Q: The target is the IIB subunit of a Vibrio PTS glucose transporter, and the binder is an antibody Fv.

Target sequence: MIDKIRQFFNFLVRVNPNIGQETDGIVKAVGGLENIVHSGACATRLRLQLNDSALVDVDYLKCNGAFGVVLLDKSNVQIIYGVKANNYAQEIDARLQAL

Starting antibody: VH: QVQLVQSGAEVKKPGASVKVSCKASGYTFTNLYTHWVRQAPGQGLEWMGRITLNEDDIKYAPRLQDRVTMTRDTSTSTVYMELSSLRSEDTAVYYCARKYTQFGYETVVWGQGTTVTVSS VL: DVVMTQSPLSLPVTLGQPASISCKSSQSLLNSNGNTYLNWFQQRPGQSPRRLIYKFSNRDSGVPDRFSGSGSGTDFTLKISRVEAEDVGVYYCMQALQLPNTFGQGTRLEIK

Folding the sequences together gives this model.
Amino acid sequence: MIDKIRQFFNFLVRVNPNIGQETDGIVKAVGGLENIVHSGACATRLRLQLNDSALVDVDYLKCNGAFGVVLLDKSNVQIIYGVKANNYAQEIDARLQAL
Amino acid sequence: QVQLVQSGAEVKKPGASVKVSCKASGYTFTNLYTHWVRQAPGQGLEWMGRITLNEDDIKYAPRLQDRVTMTRDTSTSTVYMELSSLRSEDTAVYYCARKYTQFGYETVVWGQGTTVTVSS
Amino acid sequence: DVVMTQSPLSLPVTLGQPASISCKSSQSLLNSNGNTYLNWFQQRPGQSPRRLIYKFSNRDSGVPDRFSGSGSGTDFTLKISRVEAEDVGVYYCMQALQLPNTFGQGTRLEIK
């Protein structure tokens, strides 16, 4: 009972315990952390500036939670994730920034 | 091979400033942050701040933010840390460090350290 | 600031024997994303620091598998399964959850 109540409250405060693992897949699918220049989000989209957008594995992203993938040009991709987009951007930023 | 090469040792008087350089050579990612960490003689490690090469996203340790300035020169893959109003407790070895990652391989590359001695 | 407390501060060990270093943080290092932001560093005499472990249990590339990290929340452990002569040095934990990043005081490992 307490664990079910805790899970309900975690849902209400939008705790997403799988963000780290899901971000591992995203980072790999966009060519690795070394390919990511800048990470951000708006509303429902993860926005990535890349060194080379040709490295993006579009099929993997679509099969693993992305509602859509928009390759804007050689350096920019937008990935539609809905409410999780900001969580992924923050996690990617943390990885780019961390020692 | 990725290397971080720092400028040489400095001897300074209290009240002066010091500027330490950290140049990346070999494999260089402009999107990854360079961190500065210092170590006073016989003491532990103190994080000072971080900067990226490709944009001015800079964070300083609050304890040092009034005296530390970090800058970069992307054309030479070099970052700089300048510490002003030097005090004797600023005597330390100053290190730069940067994450290295490729194909799931991850580690941190460190500069060789720059000894700064502040004495009257 | 998050305070990182290590024990022991001095750790004499016999070659070939295991060693264990504790690190405690003043607040949880578990992020809402499910990651725990605790790193371990090694500093050999006269050398720059070297990261051994990131996110409490992940070994950096090139770090021998005799090094392992474990823990949760606020309590973390670095283990060396069989100490070798090259393991002499000072070991630091560091939290990477909040700025400023903060280090433990260090644990000096030496061969007795």
């Amino acid at each position: 009972m307490i664990d079910k109540i805790r899970q309900f409250f975690n849902f209400l405060v939008r705790v997403n315990p799988n963000i780290g693992q899901e971000t591992d897949g995203i980072v790999k699918a966009v060519g690795g952390l070394e390919n990511i220049v800048h990470s951000g989000a708006c509303a429902t989209r993860l926005r990535l500036q890349l060194n080379d957008s040709a490295l993006v594995d579009v099929d993997y992203l679509k099969c693993n939670g992305a509602f859509g993938v928009v390759l804007l040009d050689k350096s920019n991709v937008q990935i539609i994730y809905g409410v999780k987009a900001n969580n992924y951007a923050q996690e990617i930023d943390a990885r780019l920034q961390a020692l | 091979q990725v290397q971080l090469v720092q400028s040489g040792a400095e001897v300074k008087k209290p009240g002066a400033s010091v500027k330490v350089s950290c140049k990346a050579s070999g494999y260089t990612f402009t999107n990854l942050y360079t961190h500065w960490v210092r170590q006073a003689p016989g003491q532990g490690l103190e994080w000072m701040g971080r900067i990226t090469l490709n944009e001015d996203d800079i964070k300083y340790a609050p304890r040092l933010q009034d005296r530390v300035t970090m800058t970069r020169d992307t054309s030479t893959s070099t970052v700089y840390m300048e510490l002003s109003s030097l005090r004797s407790e600023d005597t330390a070895v100053y290190y730069c460090a940067r994450k290295y990652t490729q194909f799931g391989y991850e580690t941190v590359v460190w500069g060789q350290g720059t000894t700064v001695t502040v004495s009257s | 600031d998050v305070v990182m407390t290590q024990s022991p501060l001095s750790l004499p060990v016999t070659l070939g024997q295991p060693a264990s270093i504790s690190c405690k943080s003043s607040q949880s290092l578990l992020n809402s994303n499910g990651n725990t932001y605790l790193n371990w560093f090694q500093q050999r005499p006269g050398q720059s620091p070297r990261r051994l472990i990131y996110k409490f249990s992940n070994r950096d590339s090139g770090v021998p598998d005799r090094f392992s990290g474990s823990g949760s929340g606020t309590d973390f452990t670095l283990k060396i399964s069989r100490v070798e002569a090259e393991d002499v040095g000072v070991y630091y934990c560091m939290q990477a959850l909040q700025l400023p990043n903060t280090f433990g005081q260090g644990t000096r490992l030496e061969i007795k």

Where does the antibody sit?

A: It covers the target's last helix and tail, from E91 to L99, along with the stretches around L33 to V37 and N16 to G20. All structures and binding changes here are computed, not measured. Numbering is sequential along each chain; antibody residues are marked VH or VL, and unmarked ones are the target's.

Q: Is VH H35→S + VL K55→D worth pursuing for binding?

A: No, it is predicted to bind worse than the start. VH H35 hydrogen-bonds to the backbone of target Q97 and rests against L99, while VL K55 sits near the like-charged R95. The mutant cannot be placed reliably. Losing the histidine's contacts may outweigh any relief of repulsion.

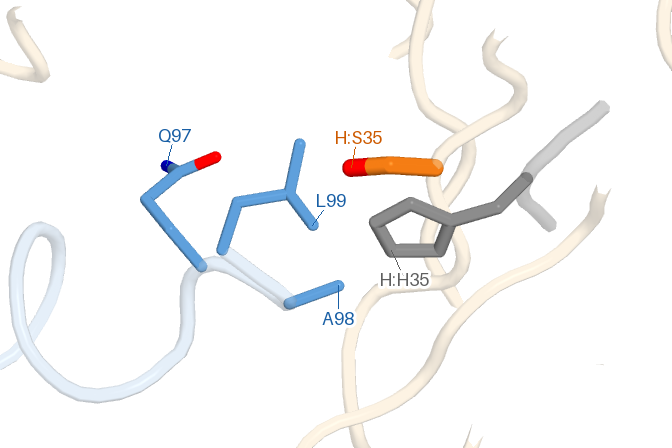
VH H35→S beside target Q97, A98 and L99, with the old side chain gray, the new one orange and target residues blue. The close-ups each come from a single predicted structure, whose polar contacts are dashed; the text counts only contacts that most of the models share.

Q: Does VH A97→R + VH T101→V sacrifice binding strength?

A: Yes, predicted strength falls sharply. VH A97 grazes target L99, and VH T101 lies against L33 and E34. No dependable arrangement emerges for the mutant. Arginine may crowd the tail, and valine removes a hydroxyl beside an acidic residue.

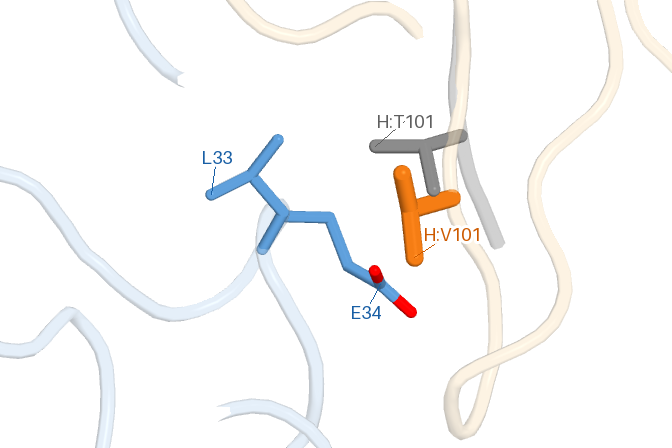
VH T101→V beside target L33 and E34.

Q: Would VH N31→F + VH R50→S + VH K99→W + VH Q102→Y bind better or worse than the parent sequence?

A: Far worse, by prediction. VH N31 hydrogen-bonds to the target backbone at L33 and I36, VH R50 to Q97, and VH K99 to the backbone of R95; VH Q102 only brushes E34. The new contacts are uncertain, but replacing these polar anchors together probably costs too much.

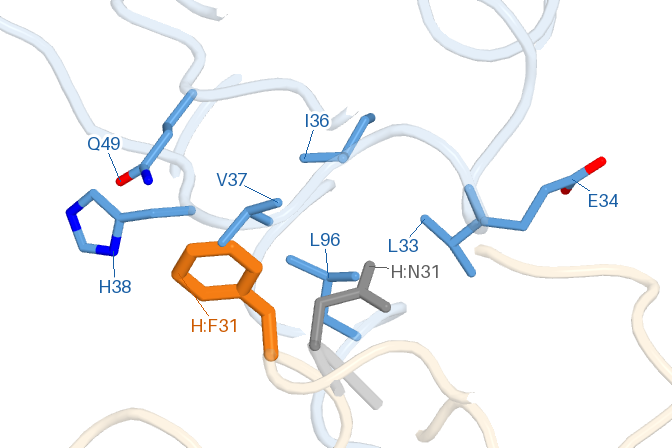
VH N31→F, laid onto the parent's pose, near target L33, E34, I36 and V37.

Q: Is VL S32→E a gain or a loss for binding?

A: A large predicted gain, and this becomes the parent sequence. The serine shares a backbone hydrogen bond with target N16, whereas glutamate only skims R14, V15, N16, N87 and Q90. Its neighbours gain hydrogen bonds, VL N31 to target E91 and VL N33 to N87. The benefit may come from a better-seated loop, perhaps helped by attraction to R14.

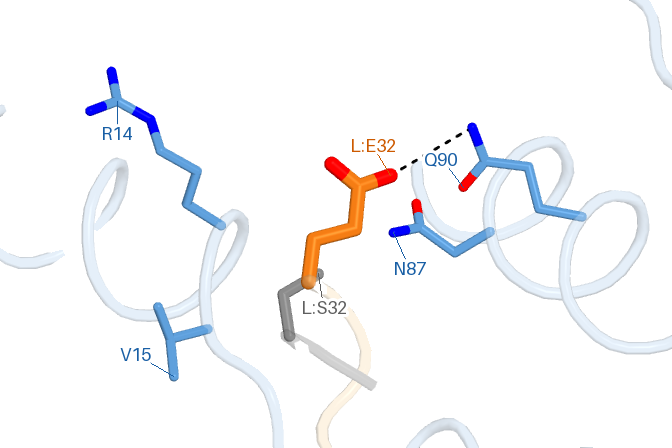
VL S32→E near target R14, V15, N87 and Q90.

Q: Is VH E55→K + VH F103→Y + VH T107→E + VL E32→N worth pursuing?

A: No, modelled binding is worse. VH 55 loses its hydrogen bond to target H38, VH 103 gains one from its backbone to E34, and VH 107 has no lasting contact either way. VL N32 restores the backbone bond to N16, but the newly gained bonds to E91 and N87 disappear, as does one from VH K99 to A98. The VL loop seems to slip back to its earlier seating.

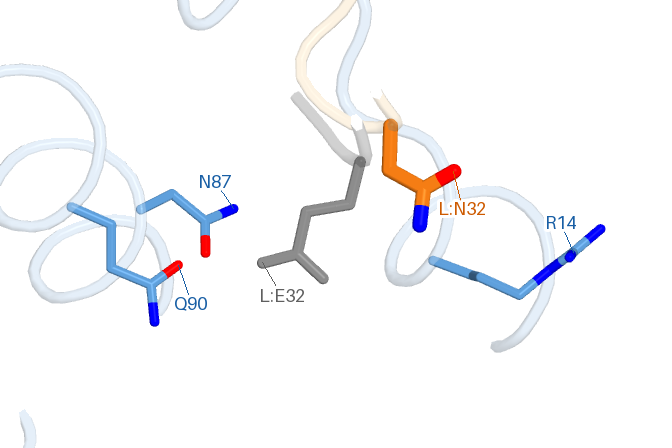
VL E32→N near target R14, N87 and Q90.

Q: Does VH E106→D + VL N33→H sacrifice binding strength?

A: Yes, computed strength drops. VL N33 lies against target I19 and hydrogen-bonds to N87 and E91. Histidine keeps the E91 bond, packs more broadly and adds a backbone bond with G20, but loses the N87 bond. Target L99 trades contact with VL F41 for VH K99, and VH 106 stays unengaged. These mixed changes do not clearly explain the loss.

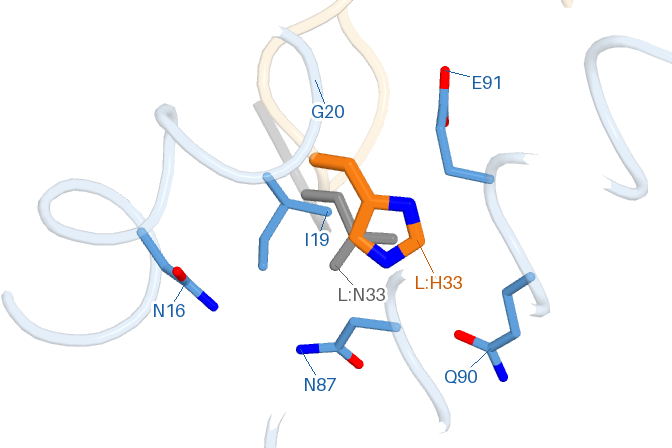
VL N33→H among target I19, G20, N87, Q90 and E91.

Q: Would VL N33→D bind better or worse than the parent sequence?

A: It is expected to bind far worse. No reliable complex is predicted, although aspartate is nearly the same shape as asparagine. It replaces a hydrogen-bond donor with a negative charge beside target E91, so repulsion is a likely cause.

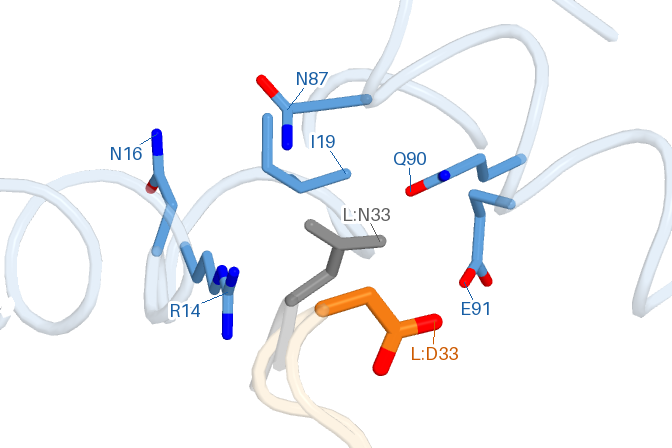
VL N33→D near target I19, N87 and E91.

Q: Is VH Y33→F + VH A97→Y a gain or a loss?

A: A heavy predicted loss. VH Y33 rests on target L96 and Q97, and VH A97 just reaches L99. The mutant's placement is unresolved. Tyrosine, like arginine earlier, may be too large at VH 97, though the missing hydroxyl at VH 33 could also matter.

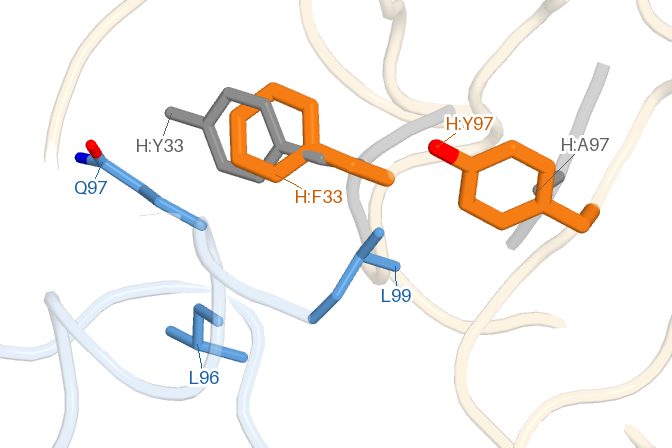
VH Y33→F + VH A97→Y beside target L96, Q97 and L99.

Q: Is VH K99→D + VH V108→M worth pursuing?

A: No, predicted binding is much weaker. VH K99 donates hydrogen bonds to the backbone of target R95 and A98, and VH V108 sits against L99. The new geometry is uncertain, but aspartate cannot donate those bonds and probably suits the helix's partially negative end poorly. Methionine may also crowd the tail.

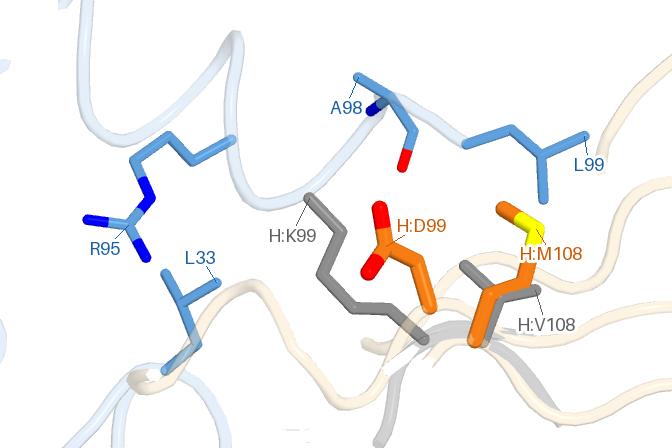
VH K99→D + VH V108→M, laid onto the parent's pose, near target L33, R95, A98 and L99.

Q: Does VH T30→V + VH Y33→F + VH K99→R + VL E32→Q sacrifice binding strength?

A: Yes, a great deal in the model. VH V30 touches target E34 more lightly than threonine does, while VH F33 keeps the packing on L96 and Q97. VH R99 holds the backbone bond to R95 but loses A98, and VL Q32 returns to the N16 backbone bond. Those last two changes are plausible causes, though neither is isolated.

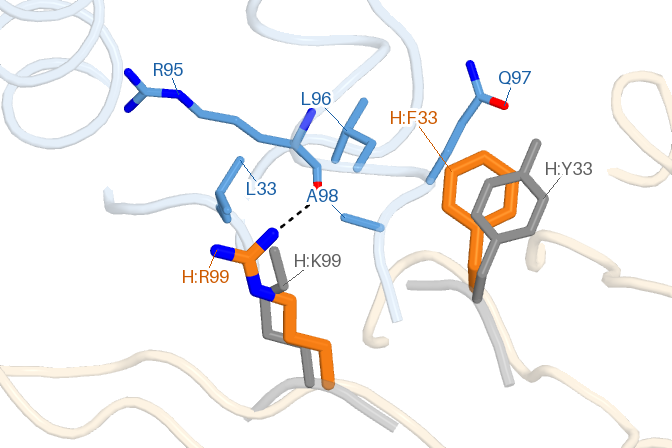
VH K99→R + VH Y33→F beside target R95, L96, Q97 and A98.

Q: Would VH T30→K + VH E55→D bind better or worse than the parent sequence?

A: Neither; predicted binding is about the same, and the parent sequence stays. VH 30 gives up its contact with target E34, and VH 55 its hydrogen bond to H38. Both interactions appear dispensable here.

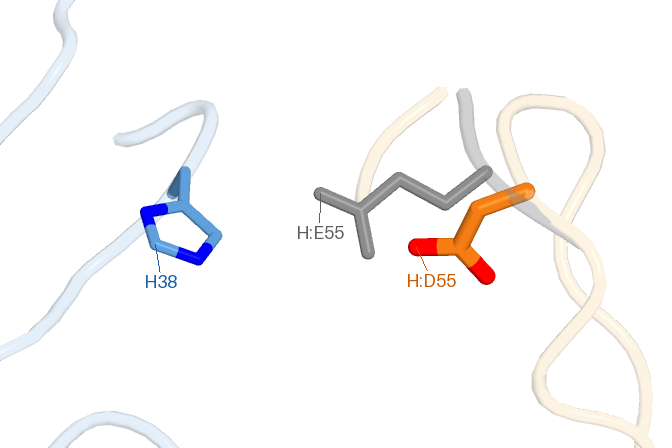
VH E55→D near target H38.

Q: Is VH E106→W + VL N33→L a gain or a loss?

A: A large computed loss. VH E106 has no stable contact to lose, but leucine cannot reproduce the hydrogen bonds from VL N33 to target N87 and E91. Without a trustworthy structure for the mutant, the bulky tryptophan's share remains unclear.

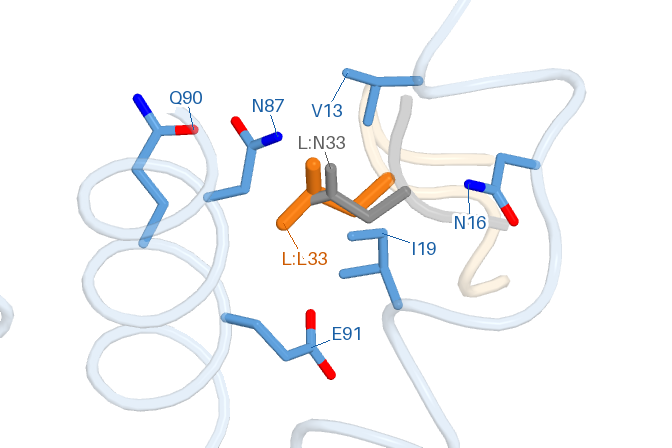
VL N33→L near target I19, N87 and E91.

Q: Is VH T30→E + VH H35→L worth pursuing?

A: No, it is predicted to bind far worse. VH E30 loses contact with the like-charged target E34. VH L35 still meets L99 but gives up the Q97 backbone bond and the A98 contact. The antibody shifts, parting VH L32 from target L96 and VL R51 from L99. Together with the serine mutant, this suggests that histidine at VH 35 helps position the tail.

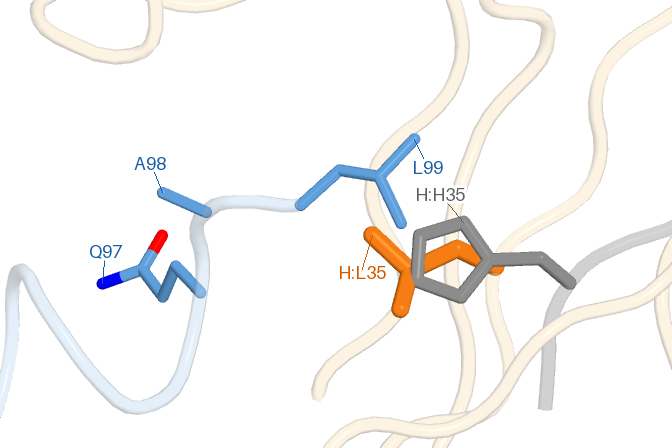
VH H35→L beside target Q97, A98 and L99.

Q: Does VL N33→L + VL G34→E sacrifice binding strength?

A: Yes, modelled binding weakens. Leucine lies against target I19, N87 and E91 without asparagine's hydrogen bonds. VL G34 brushes N16 and P17, and glutamate only P17. Nonpolar contact alone seems a poor substitute at VL 33.

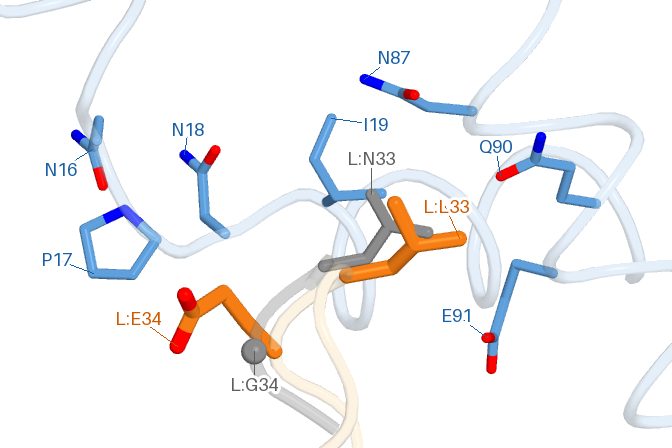
VL N33→L + VL G34→E near target N16, P17, I19, N87 and E91.

Q: Would VH D57→G bind better or worse than the parent sequence?

A: Worse, by prediction. A faint contact with target Q97 disappears, as does the bond from VH E55 to H38, while the VH T101 backbone gains one to E34. These contacts explain little; glycine may make the loop too flexible.

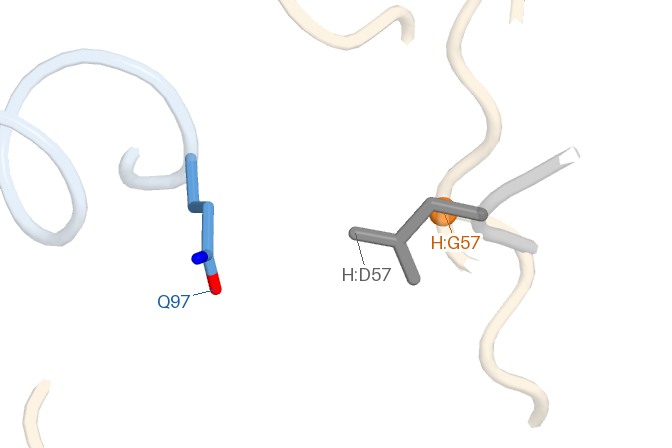
VH D57→G near target Q97.

Q: Is VH F29→S + VH T101→D a gain or a loss?

A: A predicted gain, and both mutations join the parent sequence. VH F29 has no lasting contact in the outgoing parent, whereas serine touches target E34 and bonds to it through its backbone. VH T101 touches L33 and bonds to E34; aspartate lies against G32 and L33, pairs backbones with L33 and E34, and adds a side-chain bond to the L33 backbone.

VH R98 also gains a salt bridge to target E34, and VH T28 a backbone bond to it. VH Y33 swaps packing on L96 for a backbone bond, while VH E55 loses H38 and VL F41 loses L99. A closer fit around E34 probably drives the improvement, but neither mutation can be credited alone.

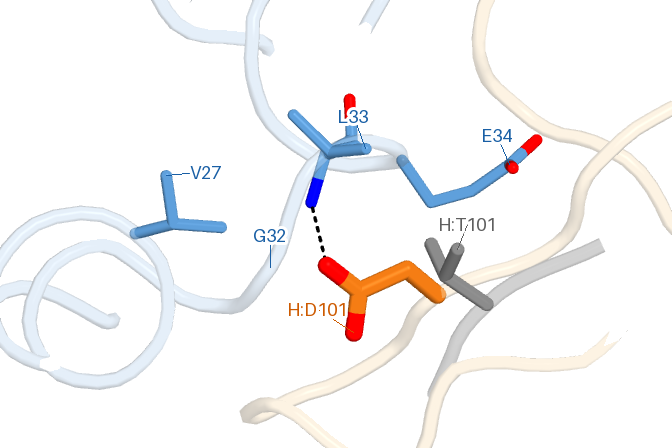
VH T101→D beside target V27, G32, L33 and E34.

Q: Is VH Q102→F + VL N33→Y + VL N35→T + VL Y37→W worth pursuing?

A: Yes, it is predicted to bind better, and all four mutations are kept. VL Y33 gives up asparagine's bonds to target N87 and E91, but spreads across I19, N87, Q90 and E91, bonding to Q90 and pairing backbones with G20. VL T35 preserves a bond to E91, while VL W37 trades its predecessor's E91 bond for packing on A94, R95 and A98. VH 102 still only grazes G31 and G32, now reaching L55 instead of E34. Broader aromatic contact with some polar bonding retained may explain the gain.

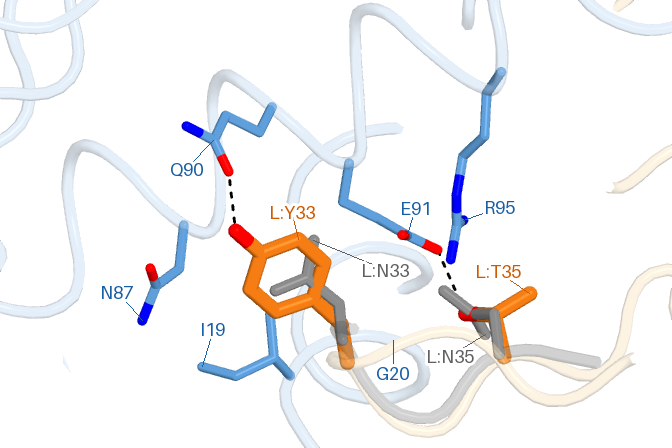
VL N33→Y + VL N35→T among target I19, G20, N87, Q90, E91 and R95.

Q: Which design comes out best overall?

A: The one carrying VH F29→S + VH T101→D + VH Q102→F + VL S32→E + VL N33→Y + VL N35→T + VL Y37→W. Its predicted binding is far better than the start's, and its interface is modelled with confidence.

Final sequence: VH: QVQLVQSGAEVKKPGASVKVSCKASGYTSTNLYTHWVRQAPGQGLEWMGRITLNEDDIKYAPRLQDRVTMTRDTSTSTVYMELSSLRSEDTAVYYCARKYDFFGYETVVWGQGTTVTVSS VL: DVVMTQSPLSLPVTLGQPASISCKSSQSLLNEYGTTWLNWFQQRPGQSPRRLIYKFSNRDSGVPDRFSGSGSGTDFTLKISRVEAEDVGVYYCMQALQLPNTFGQGTRLEIK

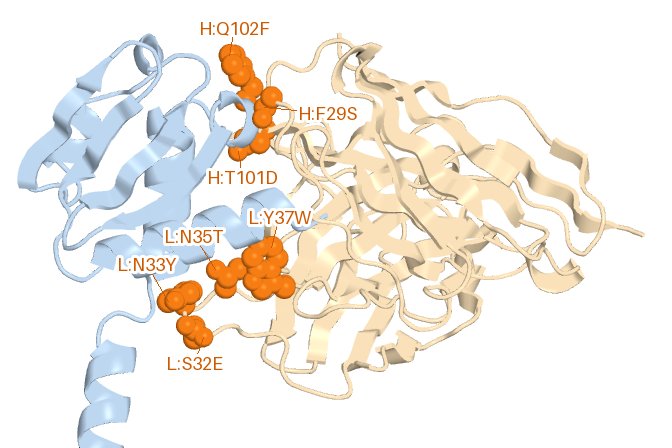
The whole final complex, with the target pale blue, the antibody pale orange and side chains that differ from the start as orange spheres.

Q: What does this target want from a binder?

A: The predictions favor holding three areas. At the target's tail, they favor hydrogen-bond donors at VH H35, VH R50 and VH K99, with compact nonpolar VH A97 and VH V108 against target L99. Around target L33 and E34, they favor small polar residues that allow backbone bonding, VH S29 with VH D101, supported by the positive VH R98.

Along the face bearing target N87 to A98, they favor glutamate at VL 32, the only gain traced to a single mutation, and hydrogen-bond partners for E91 at VL 31 and VL 35. VL 33 seems to need both packing and hydrogen bonding: asparagine serves, as does tyrosine alongside VL T35 and VL W37, although the histidine mutant falls short.

They disfavor aspartate at VL 33 and glycine at VH 57. On the less direct evidence of combined mutations, they also disfavor leucine at VL 33, bulk at VH 97, and replacing VH H35 or VH K99.